Student: The target is the head-to-tail connector complex protein: MSESILTSTKKILGIAEDYDVFDMDIIMHINGVLSTLHQLGLGPEEGFMIQDDSEEWGDLLEEDMRLNSIKTYIFLKVRLLFDPPTTSFAQTAMQEQVRELEWRLNVYREGRDQA

The starting nanobody, numbered sequentially along its chain, is: EVQLVESGGGVVQPGGSLRLSCAASGFTFSYNEMHWVRQAPGKGPEWVSSISTDGEIKLYADSVKGRFTISRDNSKNTLYLQMNSLRPEDTALYYCARTLPPPLRPPGQGPGLDYSSQGTLVTVSS

Predicted starting complex, target first:
């Protein structure tokens, strides 16, 4: 849980840690997705944003079984925003997984808030 | 030189299993999203499955969900496709492919796929 949010997102996008040409765009997309997660009641109550490679997954969320779902959601949403697939079948498969994850994350949020 | 070489194809009966491999060389495998694509005789290419650079995000076409499993071993530069419960309609030439990562593209160019040149033939017949 100590890995950089920016670095791991770049790795999913196929971008080496030291290749910083896209960093501003990727950070902007990550922060947009983090804002959506905050609206769903996930992450710190005051909100969470990154500025560079220093923010880590543990800063976003304490040790939580949902962290892999949150990571996957961020990765897929950022991929769709930053570098969408050119074929409709792959893009549709990604969008379907995003919708499933949003549903699962809403169920987690409802259970947590009501407990 | 970038190379993707498939193996593991063959002839199986319906309900059988095969495991395909794709050995990669000439590029940093772990920076590349990988794919399986198949082409049946006389038809256009059909996307089968994709896997993220770290192997954690896996996507499948509806026609293969629950039967096929994509995986990768970044230490061996190898992509895999485990195919179970094979059907005659799975008969095709199977190719692996990589998504060309953004640093390797001209500015403004979207993702394209680099395919292997040969593929491995899977025939499912009784």
């Amino acid at each position: 849980m100590s890995e950089s949010i920016l670095t791991s997102t770049k790795k999913i996008l196929g971008i080496a840690e030291d290749y910083d040409v896209f960093d501003m765009d990727i950070i902007m997309h990550i922060n947009g997705v983090l804002s959506t997660l905050h609206q769903l009641g996930l992450g710190p109550e005051e909100g969470f944003m990154i500025q560079d490679d220093s923010e880590e997954w543990g800063d976003l969320l304490e040790e939580d079984m949902r962290l892999n779902s949150i990571k996957t959601y961020i990765f897929l949403k950022v991929r769709l925003l930053f570098d969408p697939p050119t074929t409709s079948f792959a893009q549709t498969a990604m969008q379907e997984q995003v919708r499933e994850l949003e549903w699962r994350l809403n169920v987690y949020r409802e259970g947590r808030d009501q407990a | 030189e970038v190379q993707l070489v498939e193996s593991g194809g063959g002839v199986v009966q319906p309900g059988g299993s095969l495991r395909l491999s794709c050995a990669a060389s000439g590029f940093t495998f772990s920076y590349n999203e990988m794919h399986w694509v198949r082409q049946a005789p006389g038809k256009g290419p059909e996307w089968v499955s994709s896997i993220s650079t770290d192997g954690e995000i896996k996507l499948y076409a509806d026609s293969v969900k629950g039967r096929f499993t994509i995986s990768r071993d970044n230490s061996k530069n190898t992509l895999y496709l485990q195919m179970n419960s094979l059907r005659p309609e799975d008969t095709a030439l199977y190719y692996c492919a990589r998504t060309l990562p953004p640093p390797l593209r001209p500015p403004g160019q979207g993702p394209g796929l680099d395919y292997s040149s040969q593929g491995t033939l899977v025939t499912v017949s009784s």

Tutor: All structures and outcomes here are computed predictions, with no experiment to confirm them.

Student: What does P102Y in the binder do in the first round?

Tutor: It ranks far lower. P102 sits against the target's I15, F22 and F82, and with tyrosine the binder has no reliable placement. Proline's compact ring may suit this hydrophobic patch while stiffening the binder's loop.

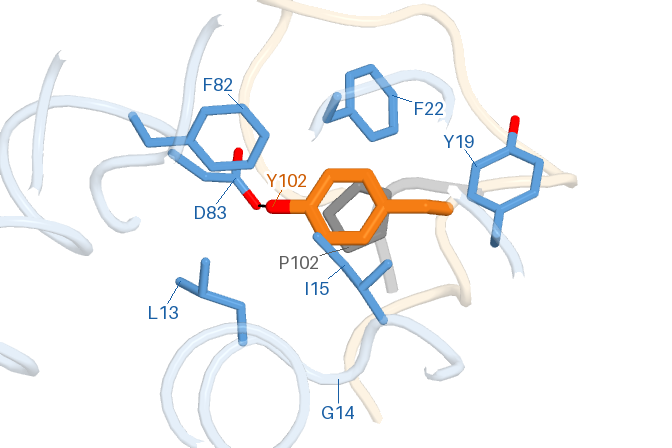
P102Y near target I15, F22 and F82, with the old side chain gray, the new one orange and target residues blue. The close-ups each come from a single predicted structure, whose polar contacts are dashed; only those that persist from model to model count as bonds in the text.

Student: What about K58F, L59V and P102G together?

Tutor: They are predicted to be very harmful. Originally K58 grazes target Q97, L59 meets target M94 and Q97, and P102 covers the hydrophobic patch. The variant's pose is uncertain, and no single substitution can be blamed.

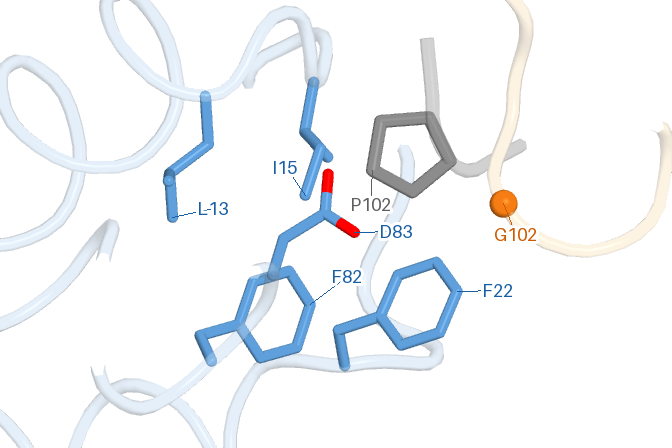
P102G overlaid on the earlier pose, beside target I15, F22 and F82.

Student: How does I57F fare?

Tutor: It ranks lower. I57 rests on target T72, F75 and L76. Phenylalanine trades L76 for target I12, and binder P111 loses target P84. The ring probably fits this helical surface less well than a branched aliphatic chain.

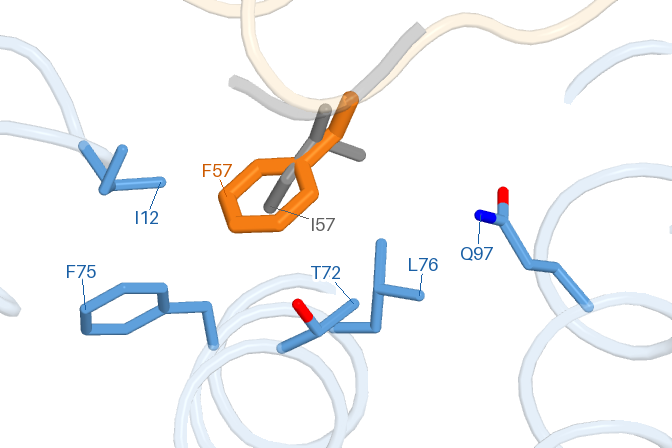
I57F among target I12, T72, F75 and L76.

Student: And P102F?

Tutor: That ranks far lower. No dependable pose replaces proline's contacts with target I15, F22 and F82. Since phenylalanine fares like tyrosine, bulk or lost rigidity is a likelier cause than tyrosine's hydroxyl.

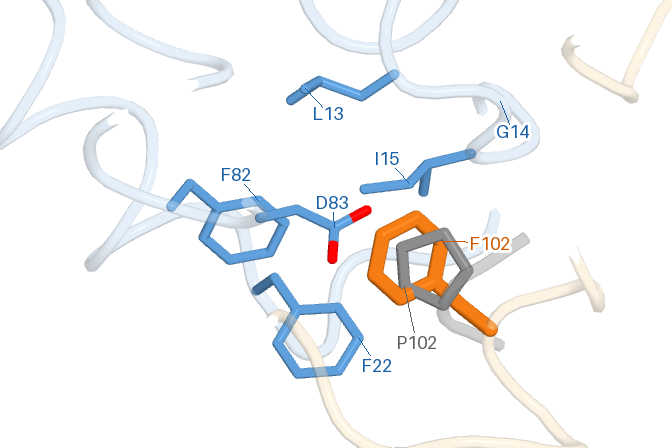
P102F beside target I15, F22 and F82.

Student: What happens with L59H?

Tutor: It is predicted to be very harmful. Leucine lies against target M94 and Q97, whereas histidine leaves the binder's position unresolved. A more polar ring may be a poor partner for methionine.

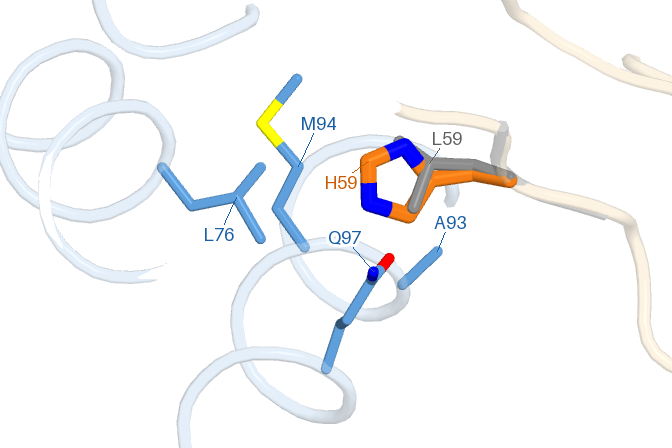
L59H overlaid on the earlier pose, near target M94 and Q97.

Student: What does T53Q do?

Tutor: The design ranks lower. T53 hydrogen-bonds to the backbone of target K11 and touches both K11 and I12. Glutamine gives no trustworthy pose, perhaps because it is too long for such a close approach.

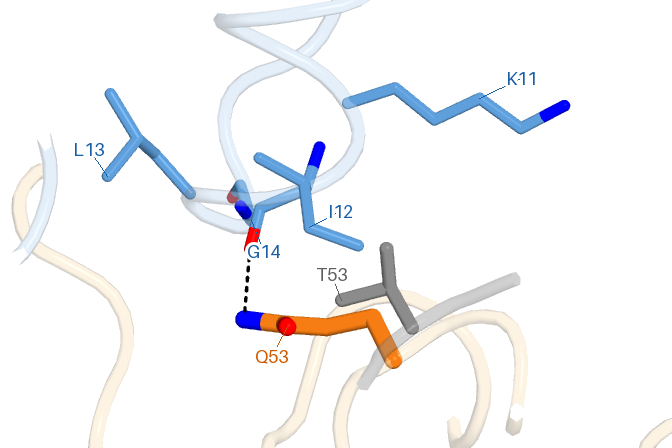
T53Q next to target K11 and I12.

Student: Suppose a round combines I57L, P102G and P111K?

Tutor: It ranks far lower, so the starting sequence is still the working design. All three original residues contact the target, with P111 lying along its D83 to T86 loop and making a backbone hydrogen bond to T86. The variant cannot be placed reliably, and the three effects cannot be separated.

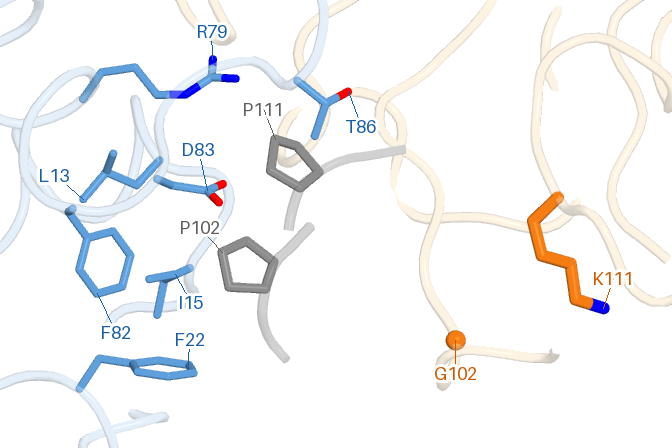
P111K and P102G overlaid on the earlier pose, with target F22, F82, D83 and T86.

Student: And T53S, E56D and P111N?

Tutor: This set ranks higher and becomes the working design. Serine keeps the hydrogen bond to target K11 without threonine's packing. Position 56 has no stable contact either way, and N111 only brushes target T86, giving up proline's contacts. Elsewhere, binder Y31 gains target K11 and I15, while target F22 loses binder P103 and gains P107. That rearrangement may outweigh the losses, but no substitution earns individual credit.

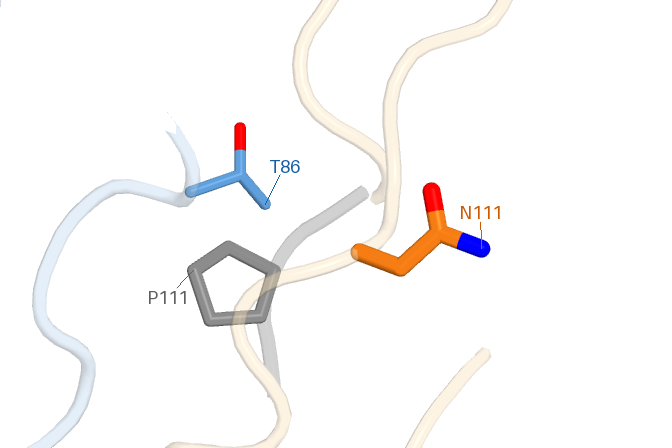
P111N near target T86, with the old binder overlaid on the new pose.

Student: What follows from S53Y?

Tutor: It is predicted to be very harmful. Serine's bond to the backbone of target K11 gives way to an uncertain pose. As with glutamine, the side chain is probably too large.

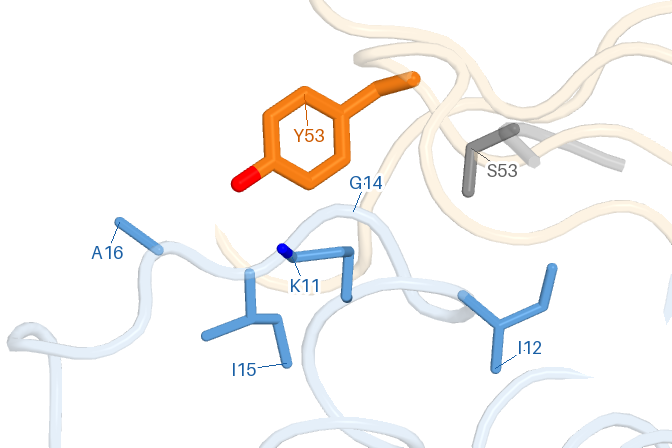
S53Y beside target K11, I12 and G14.

Student: How about G112D?

Tutor: It is predicted to be helpful, and joins the working design. Glycine has no lasting contact, but aspartate rests against target T86 and hydrogen-bonds to both its backbone and side chain. A carboxylate can accept bonds from an amide NH and a hydroxyl, which plausibly anchors this loop.

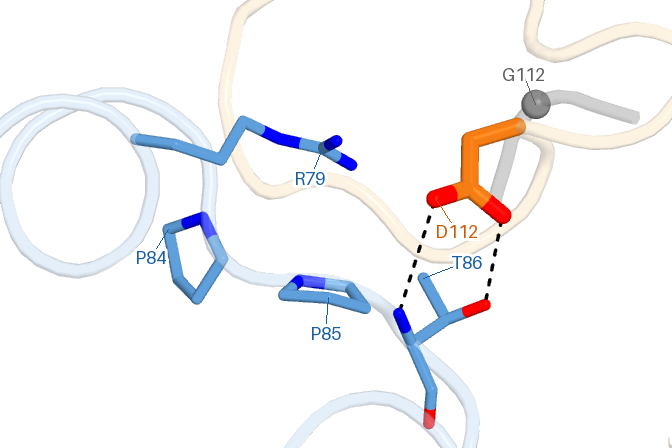
G112D by target P84, P85 and T86.

Student: What do S53W, P107M and Q109R do together?

Tutor: They rank far lower, with no credible pose. Beforehand, S53 bonds to target K11, P107 lies against target F22, F82 and D83, and Q109 skims target T86. Tryptophan fits the pattern of oversized residues at 53, though the other substitutions may contribute.

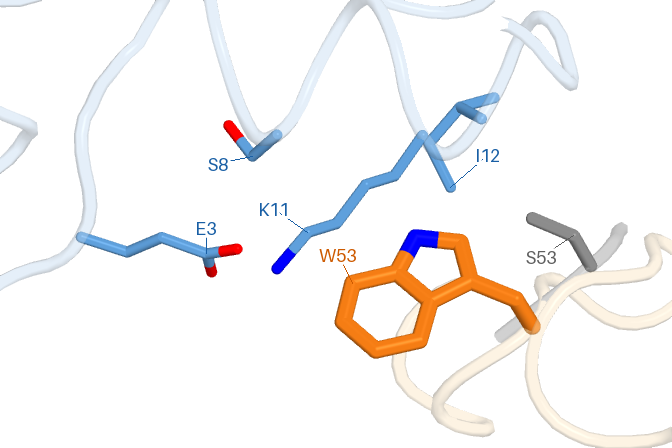
S53W near target S8, K11 and I12.

Student: And G110L?

Tutor: The variant ranks far lower. Glycine just reaches target T86, while leucine makes no consistent contact and the binder adopts a different pose. So light a contact hardly explains the drop, but the loop may need glycine's small size or flexibility.

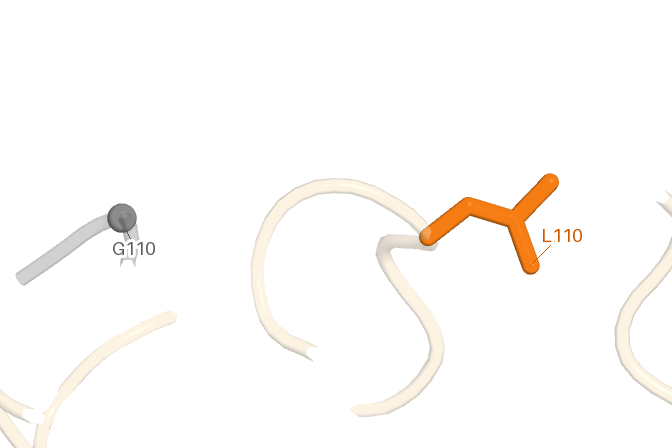
G110L with the old binder overlaid on the new pose and no target residue close enough to draw.

Student: Where does a round of E33F, S52L and P102I land?

Tutor: Far lower, and the binder has no clear placement. It removes the charge behind E33's salt bridge to target R79, replaces the proline on the hydrophobic patch, and enlarges S52, which lightly touches target I12. Either of the first two could be costly, and leucine's own effect is unknown.

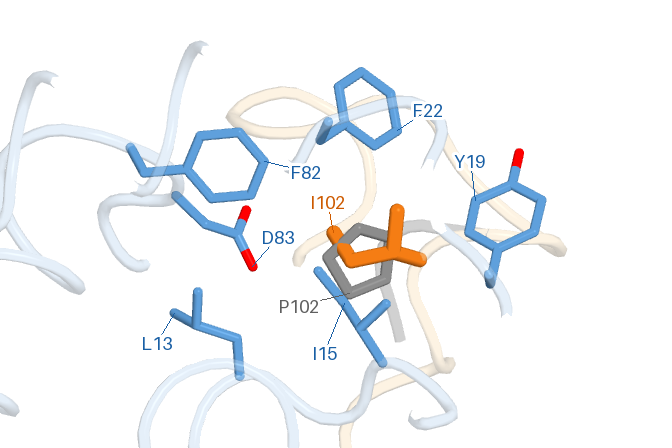
P102I among target I15, Y19, F22 and F82.

Student: What is predicted for I57Y?

Tutor: It comes out as very harmful. The pose moves, and tyrosine meets target I12 instead of T72, F75 and L76. Binder Y31, W47 and D54 also lose target I15, A90 and I12, respectively. Both aromatics tried here reach toward I12, suggesting that a ring does not fit isoleucine's place.

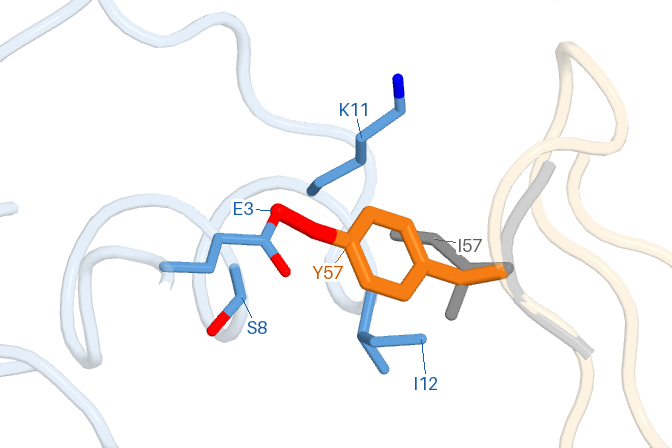
I57Y near target S8, K11 and I12, with the old binder overlaid on the new pose.

Student: How does R105K compare?

Tutor: It ranks far lower. Lysine keeps the salt bridge to target D83 and avoids arginine's closeness to the positive target R79, but binder D112 loses its packing and side-chain hydrogen bond with target T86. Arginine may help organize the loop, although these contacts only partly explain so large a drop.

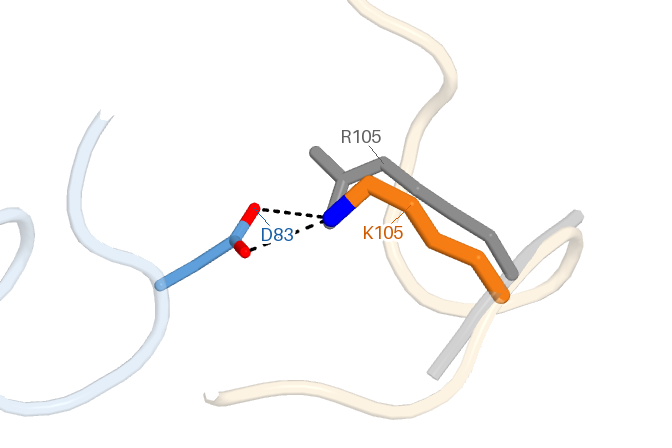
R105K beside target D83.

Student: What about S52M?

Tutor: It ranks higher and is carried into the working design. Where serine only grazes target I12, methionine reaches the target's I12, L76, R79 and M94. Its long, flexible, nonpolar chain seems to fill space between helices that serine leaves empty.

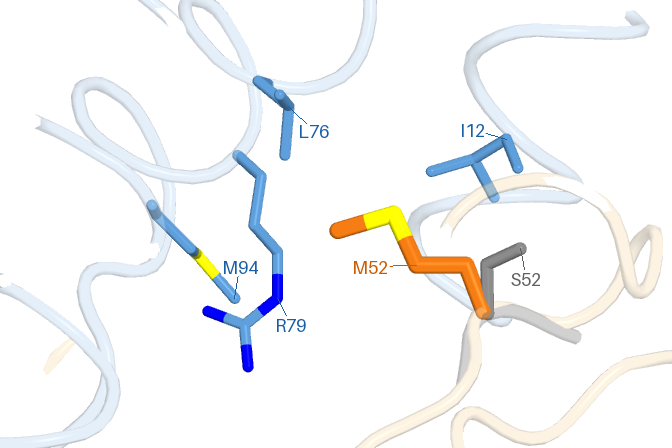
S52M among target I12, L76, R79 and M94.

Student: And Y31E, D54M and G110L?

Tutor: Together they are predicted to be very harmful. Y31 spreads over target K11, G14, I15 and A16, while glutamate merely skims G14 and A16. M54 adds target K11 to the I12 contact and L110 settles against target T86, but binder D112 loses its hydrogen bonds there, and M52 loses target L76. G110L is already unfavorable alone, so the lost tyrosine cannot take all the blame.

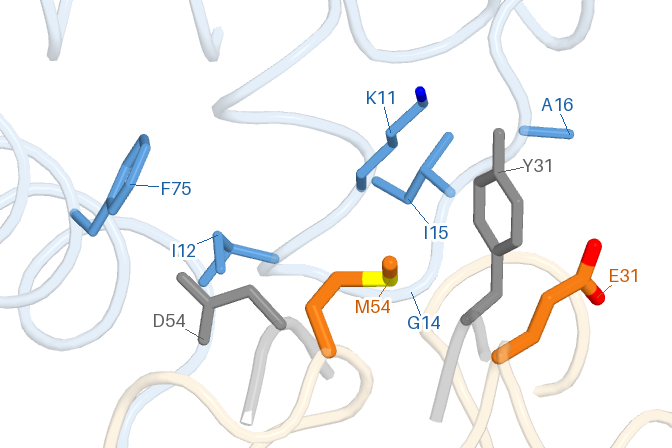
Y31E and D54M near target K11, I12, G14 and A16.

Student: What comes of L59F, P107L and G110T?

Tutor: They are predicted to be harmless, ranking about level, and the working design stays as it is. F59 keeps target A93, M94 and Q97 and adds L76. L107 retains proline's partners, and T110 still just brushes target T86. Binder K58 gains a backbone hydrogen bond to target Q97, and P103 regains target F22. However, the backbone bonds linking binder G108 to target D83 and binder D112 to target T86 disappear, so gains and losses may cancel.

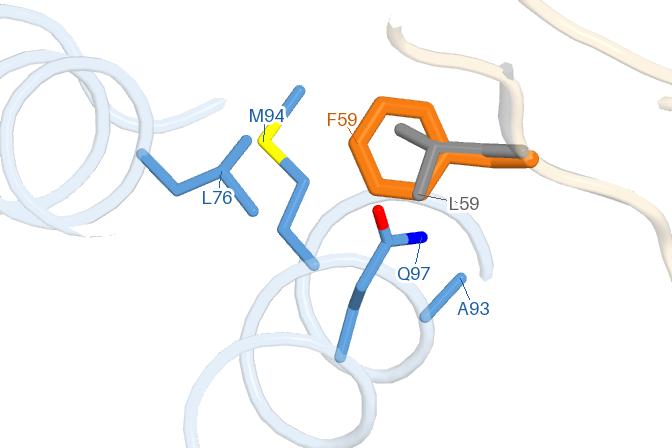
L59F beside target L76, A93, M94 and Q97.

Student: Which design is best overall?

Tutor: The one carrying S52M, T53S, E56D, P111N and G112D. It ranks far higher than the start, with a confidently predicted interface: EVQLVESGGGVVQPGGSLRLSCAASGFTFSYNEMHWVRQAPGKGPEWVSSIMSDGDIKLYADSVKGRFTISRDNSKNTLYLQMNSLRPEDTALYYCARTLPPPLRPPGQGNDLDYSSQGTLVTVSS

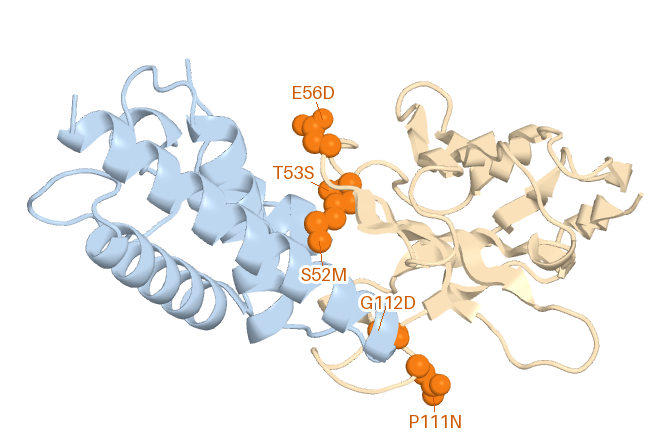
The final complex, with the target pale blue, the binder pale orange and side chains that differ from the start as orange spheres.

Student: So what does this target want from a binder?

Tutor: The predictions favor well-fitted hydrophobic side chains against its helices. That means methionine at binder position 52, isoleucine at 57, and leucine at 59, where phenylalanine is tolerated in one combination. Binder P102 covers target I15, F22 and F82, with P107 alongside. Y31 lies over the stretch around target G14, and W47 meets target F89, A90 and A93.

Around that packing, they favor a small hydroxyl residue at 53 for the backbone of target K11, aspartate at 112 for target T86, and arginine specifically at 105 for target D83. Binder E33 pairs with target R79, though its contribution, like those of Y31 and W47, is never isolated. The predictions argue against aromatics at 57 or 102, large residues at 53, histidine at 59, lysine at 105 and leucine at 110.